# Mutating a minibinder against a family 28 glycosyl transferase domain

The starting design is a helical minibinder of 71 residues, and modelling cannot say with confidence where it sits on its target, a glycosyl transferase family 28 C-terminal domain-containing protein from Gammaproteobacteria. All structures and binding effects here come from computation, not measurement.

Target: MNIFITVGTTKFTELIREVDDFSRLDECKDFNFFCQTSDDTYLPEMPNENFIENIEDYYQWADLVITHAGAGSIYRLLEMEKKIIIVPNLSRVDKHQSDIAKFMEEGRYALVVWDLSLLSEIISISNCFIPKKYHVDRFFKAKEIVNFIDSVCF

Starting design: HETAKERMKRDKEYYKKRFVPLFEAYWPDIFRSRKELEEAFDEFLENGPEISDEKLKKLEKKMDEFEKENQ

In silico complex, binder last:
């Protein structure tokens, strides 16, 4: 199983460390991990890069993508019908990451890790998870406009 | 008796020109292109929920502040 981890352009050391620790377990010996770190303060033992020119090559390679709730990445992965685990970075005050993660979980489009201590368990159940197919349409895109307006008009 | 959205629709190009750069600065990469963002904004005006006058005023203030910072 090929697992791609991305944190986008943000620091999310806790996620990277948690996956790196998991990747060393014997149950993961047949798994292939690759991580986009975007963080030079912690260097994982799993294969990794700070900067990836063509992230879609890794999206295609992956059977499972673990991502920080970057909305653009999530929508692209859904169009590719990829299995996604979303890990919102709740240490930041970032309402739109929580909103997107909640929407994807409630719609059964993705799995969400709200507590990093559950990451390994959620990876394990991902084999049995059958995500609903997501169609980006004009009405859903209008909802993103509404969510943005609400986020800047507190 | 003109709603906030009706006013935005009447002056659609004015609001779109100001809204699109603000959205792109705050939520980059939500849409695959600027055209897709513009289409989403148009759909919001036609078929999206109403917004209050207070909310539109706050949005206009945010657009004003953004444009001042990016002169």
């Amino acid at each position: 199983m090929n697992i791609f981890i991305t944190v986008g352009t943000t620091k999310f050391t806790e996620l990277i460390r948690e996956v790196d620790d998991f990747s060393r377990l014997d149950e993961c010996k047949d798994f292939n991990f690759f991580c986009q770190t975007s963080d030079d303060t912690y260097l994982p033992e799993m294969p990794n890069e700070n900067f990836i020119e063509n992230i879609e090559d890794y999206y295609q390679w992956a059977d499972l993508v673990i991502t920080h709730a970057g909305a653009g990445s999530i929508y692209r992965l859904l169009e590719m019908e990829k299995k996604i685990i979303i890990v919102p970075n709740l240490s930041r005050v970032d309402k739109h990451q929580s909103d997107i993660a909640k929407f994807m979980e409630e719609g059964r489009y993705a799995l969400v890790v709200w507590d990093l201590s559950l990451l390994s368990e959620i990876i394990s159940i991902s084999n049995c998870f059958i995500p609903k197919k997501y169609h980006v349409d004009r009405f859903f895109k209008a909802k993103e406009i509404v969510n943005f307006i609400d986020s800047v008009c507190f | 008796h003109e709603t906030a959205k009706e006013r935005m629709k009447r002056d659609k190009e004015y609001y779109k020109k100001r809204f699109v750069p603000l959205f792109e600065a705050y939520w980059p990469d939500i849409f695959r292109s600027r055209k897709e963002l513009e289409e989403a904004f148009d759909e919001f005006l036609e078929n999206g929920p109403e917004i209050s006058d207070e909310k539109l005023k706050k949005l206009e203030k945010k657009m004003d502040e953004f444009e001042k910072e990016n002169q």

Each mutant is built on and compared with the working design, the best so far. Mutations are always in the binder.

## F19K+I30W+E39Q

Which binds more strongly, F19K+I30W+E39Q or the working design?

Prediction: The working design. Neither has a reliable pose, so contacts cannot explain the loss. Trading an aromatic ring in helix 2 for charged lysine may be costly, but the bulkier loop residue and the lost charge in helix 3 could also matter.

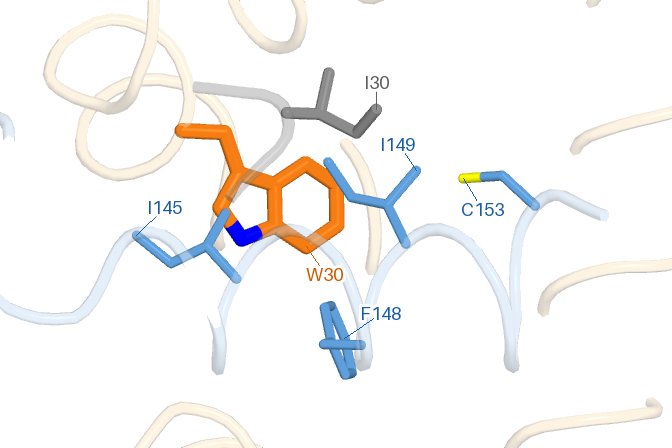
I30W near target I145, F148 and I149, with the old binder laid onto the new pose, the old side chain gray, the new one orange and target residues blue. Here and below, any dashes link polar atoms that lie close in one sampled model; the description keeps to bonds found in a majority of the models.

## E39T+F44Y+K62S

Does E39T+F44Y+K62S favour or disfavour binding?

Prediction: It does neither. Helices 3 and 4 each lose a charge and the ring at 44 gains a hydroxyl, but the binder's placement stays uncertain.

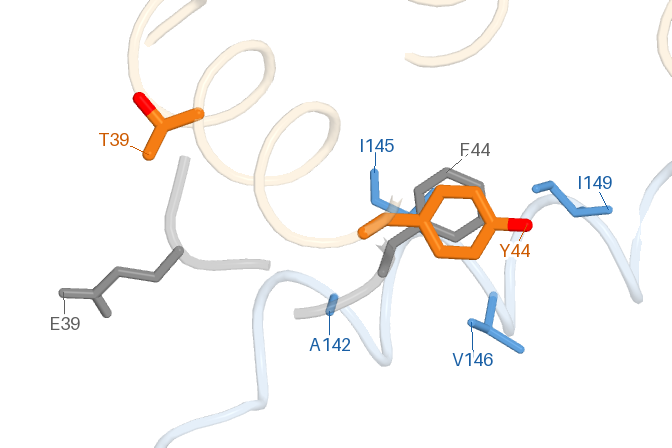
F44Y and E39T with target A142, I145, V146 and I149.

## K58R

What does K58R do to affinity?

Prediction: It leaves affinity about where it is. Arginine keeps the positive charge at this helix 4 position, and no dependable interface emerges.

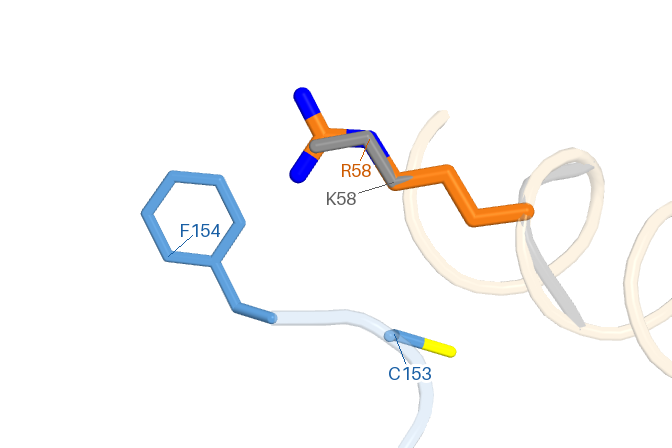
K58R near target C153 and F154, with the old binder overlaid on the new pose.

## F23M+F44E+K58P

Up, down or flat: where does F23M+F44E+K58P take binding?

Prediction: Flat. Helices 2 and 3 each lose a ring, and helix 4 receives a proline, which tends to break helices. With no settled pose, there may be little binding to lose.

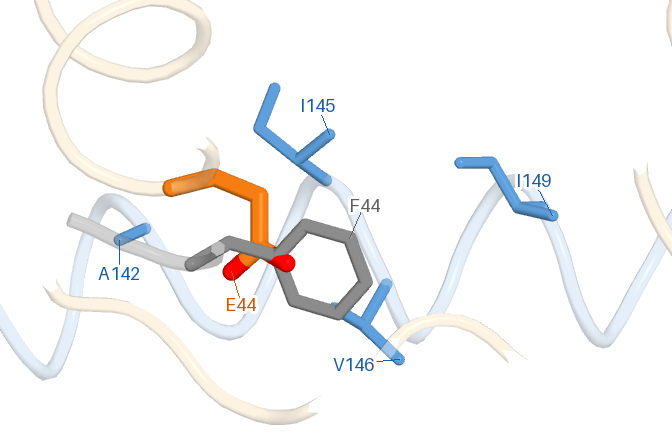
F44E with target A142, I145, V146 and I149.

## K62M

True or false: K62M boosts affinity.

Prediction: False; affinity stays level. Replacing a charged side chain in helix 4 with a flexible, hydrophobic one leaves the pose unresolved.

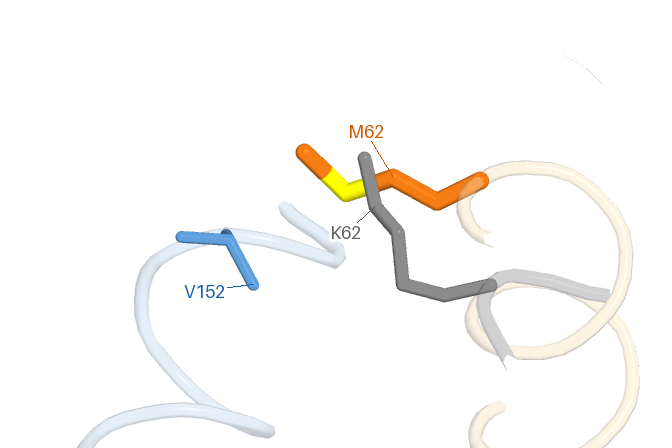
K62M beside target V152.

## R32Q

Which is the stronger binder, R32Q or the working design?

Prediction: Neither; they look equivalent. This loop position loses its charge but stays polar, with no trustworthy contacts before or after.

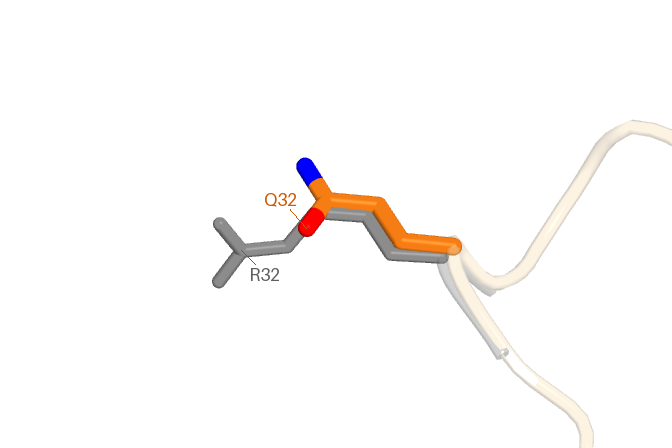
R32Q with the old binder laid onto the new pose and no target residue close enough to draw.

## R32K

Does R32K help or hinder binding?

Prediction: Neither. Lysine keeps the charge that glutamine removes, yet the binder still lacks a clear site.

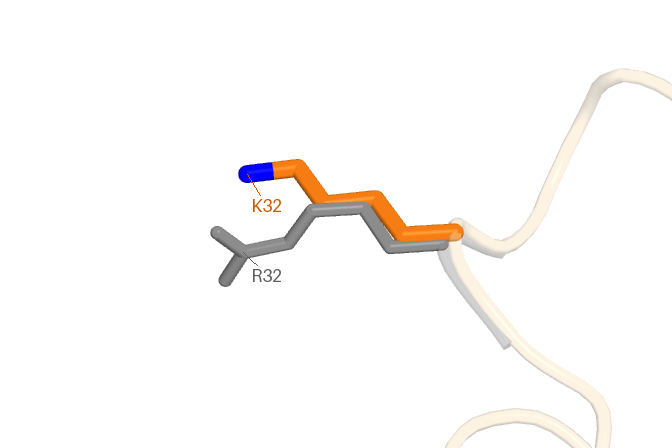
R32K with the old binder overlaid on the new pose and no target residue within drawing range.

## F23Y+E36Q+K55Y

How does affinity respond to F23Y+E36Q+K55Y?

Prediction: It hardly moves. The tyrosines in helices 2 and 4 can both pack and hydrogen bond, and helix 3 sheds a negative charge, but no definite pose follows.

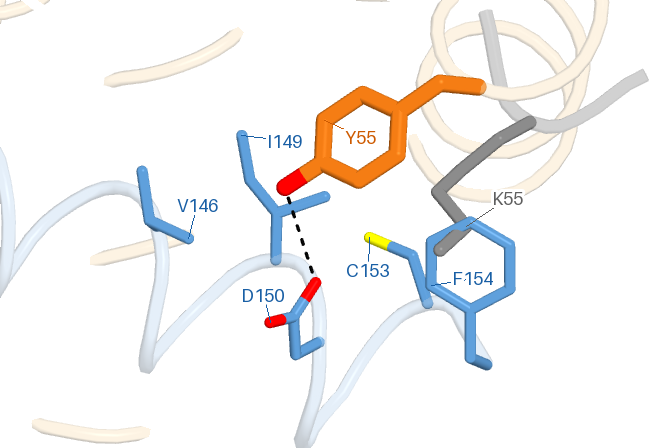
K55Y with target V146, I149, D150, C153 and F154.

## R32H+F41W+E43Y

Is binding up, down or flat with R32H+F41W+E43Y?

Prediction: Flat. Histidine in the loop and extra aromatic bulk on helix 3 leave the docking in doubt.

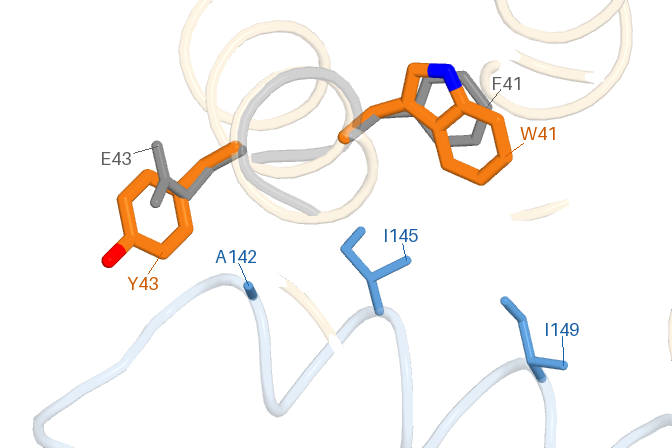
E43Y and F41W near target A142, I145 and I149, with the old binder placed on the new pose.

## W27L

True or false: W27L raises affinity.

Prediction: False; it holds steady. A large loop aromatic becomes a smaller aliphatic residue. Without a credible pose, this says little about what tryptophan could do in a formed interface.

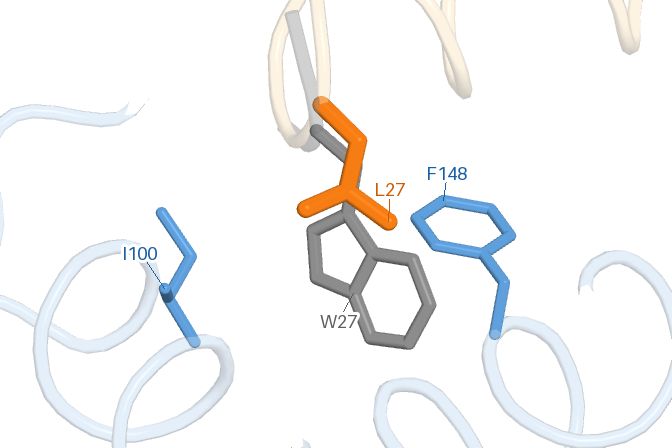
W27L near target I100 and F148, with the old binder overlaid on the new pose.

## L22N+E43P+F44M

Which holds the target more tightly, L22N+E43P+F44M or the working design?

Prediction: The working design. There are no firm contacts to explain why. Proline may disrupt helix 3, though its effect cannot be separated from losing the neighbouring ring or making helix 2 more polar.

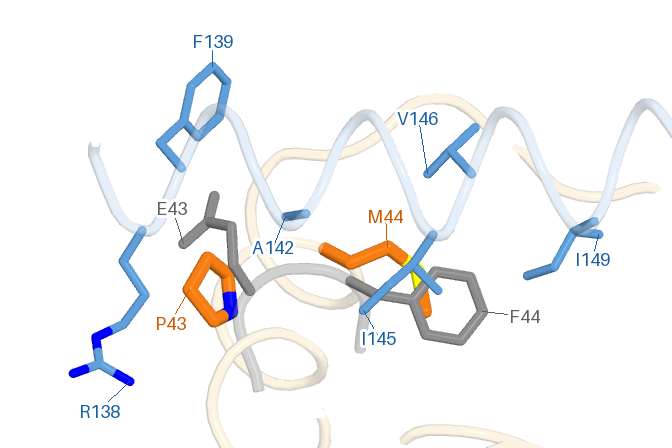
F44M and E43P with target F139, A142, I145, V146 and I149.

## L22V

Is L22V favourable or unfavourable for binding?

Prediction: Neither. Valine shortens this helix 2 side chain while keeping it hydrophobic, and the pose remains uncertain. The starting sequence is still the working design.

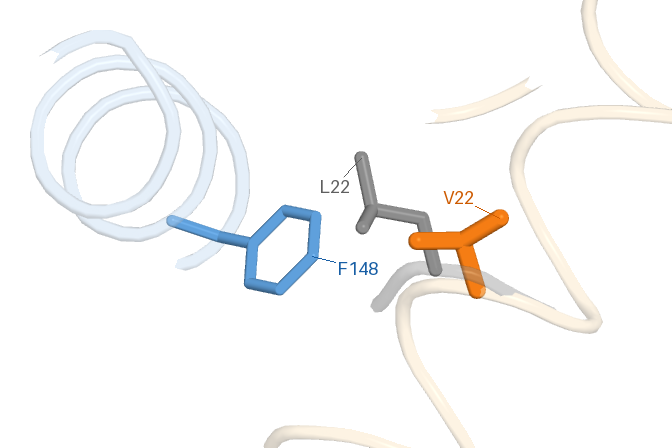
L22V beside target F148.

## I30N

What happens to affinity with I30N?

Prediction: It rises sharply, and this mutant becomes the working design. With isoleucine in the loop, the binder has no reliable placement. With asparagine it docks: the N30 backbone hydrogen bonds to the backbones of target A71 and G72, and N30 also hydrogen bonds to target E144.

Exposed backbone and a carboxylate make this a polar patch. Asparagine's amide can partner such groups where isoleucine's hydrocarbon cannot, which plausibly lets the loop settle close enough for the backbones to pair. Tryptophan may be too bulky for that, although I30W appears only alongside other mutations.

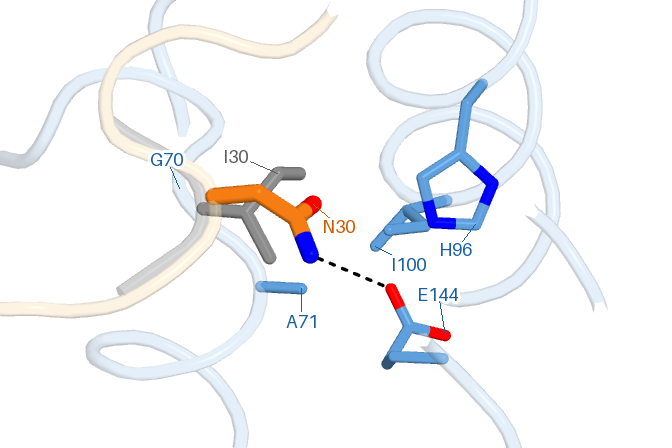
I30N with target G70, A71, H96, I100 and E144, the old binder laid onto the new pose.

## F41L

Does F41L send binding up, send it down or leave it flat?

Prediction: Down, so F41 stays. Both side chains only graze target I145, so the contacts do not account for the drop. The larger ring may help brace helix 3 within the binder's own fold.

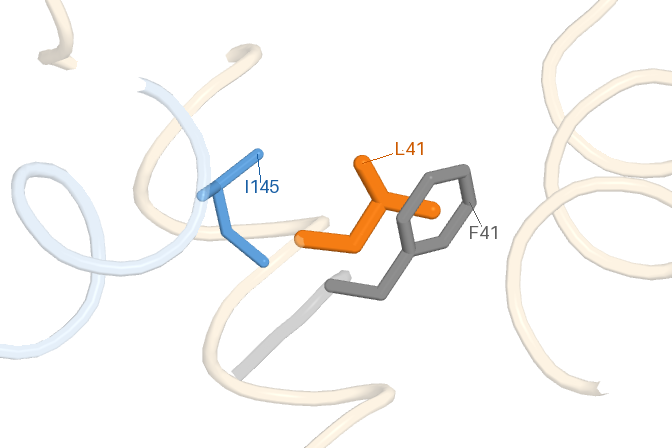
F41L beside target I145.

## F23M+Y26T+K35E

True or false: F23M+Y26T+K35E improves affinity.

Prediction: True, affinity goes up, and all three mutations join the working design. In helix 2, M23 rests against target I145 and F148 just as phenylalanine does. The smaller T26 keeps tyrosine's contact with target F148 but loses V152. Position 35, in helix 3, makes no lasting target contact with either charge.

These contacts offer no obvious reason for the gain. Smaller side chains might let helix 2 sit more comfortably, or the charge reversal might act at a distance, but no single mutation can take the credit.

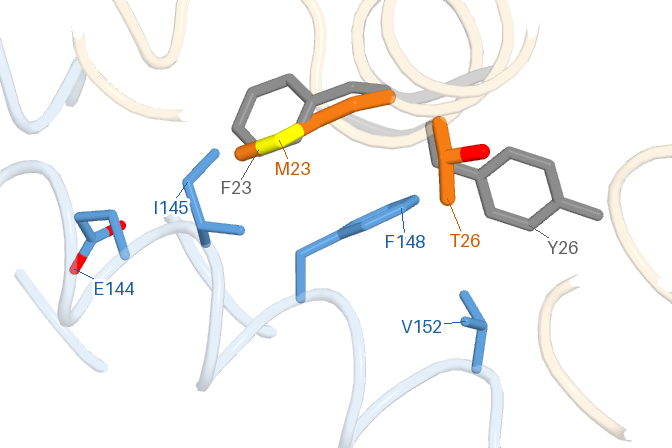
F23M and Y26T with target E144, I145, F148 and V152.

## L22M+M23F+A40G

Which binds more strongly, L22M+M23F+A40G or the working design?

Prediction: The mutant appears stronger and is carried forward. M22 takes over leucine's contact with target F148, and the restored F23 lies against target I145 and F148, as methionine does. In helix 3, A40 presses on target K141 and I145, whereas G40 only brushes those two and A142.

New contacts form elsewhere. The backbone of binder D29 hydrogen bonds to target H68, binder N30 adds a hydrogen bond to the backbone of target A71, and binder K55 meets target I149. Removing alanine's methyl group may let the binder shift into a closer fit, though the helix 2 mutations could equally contribute.

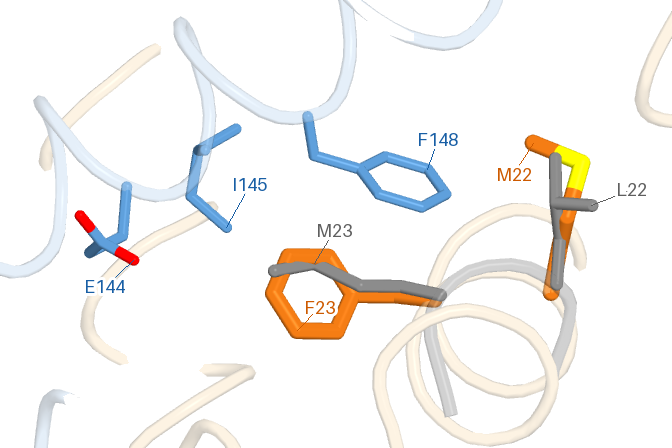
M23F and L22M with target E144, I145 and F148.

## L22M+Y26T+I30N+K35E+A40G

The best design overall carries these five mutations, with position 23 back to phenylalanine. It has a confidently modelled interface and is predicted to bind far better than the start.

Final design: HETAKERMKRDKEYYKKRFVPMFEATWPDNFRSREELEEGFDEFLENGPEISDEKLKKLEKKMDEFEKENQ

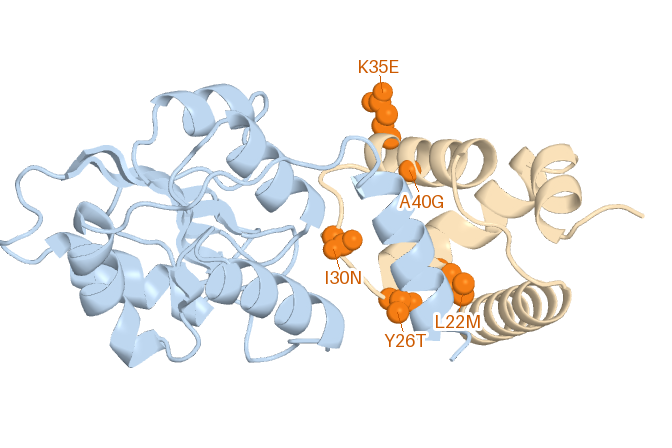
The whole final complex, with the target pale blue, the binder pale orange and side chains that differ from the start as orange spheres.

## What this target wants

Above all, the predictions favour a small polar residue at binder position 30, where asparagine bonds to target A71, G72 and E144. Its loop neighbours extend that anchor. D29 hydrogen bonds to target T9, T10 and H68, W27 lies against target H96, N147 and F148, and F31 meets target K141 and E144. Binder R32 forms a salt bridge with target E56, though it also sits near the like charge of target R76.

The predictions also favour hydrophobic cover for the target's C-terminal helix. Binder F19, M22, F23 and the smaller T26 gather around target F148, while binder F44 covers target A142, I145, V146 and I149. Complementary charges flank this patch, with binder E39 pairing with target K141 and binder K55 with target D150. More bulk is not always better, since T26 and G40 both arrive in improved combinations.

The predictions argue against isoleucine at 30 and leucine at 41. Lysine at 19 and proline at 43 are also suspect, although each appears only in combination. Swaps that look neutral before the binder has a pose, such as W27L or the combination containing F44E, should not be assumed harmless once the interface forms.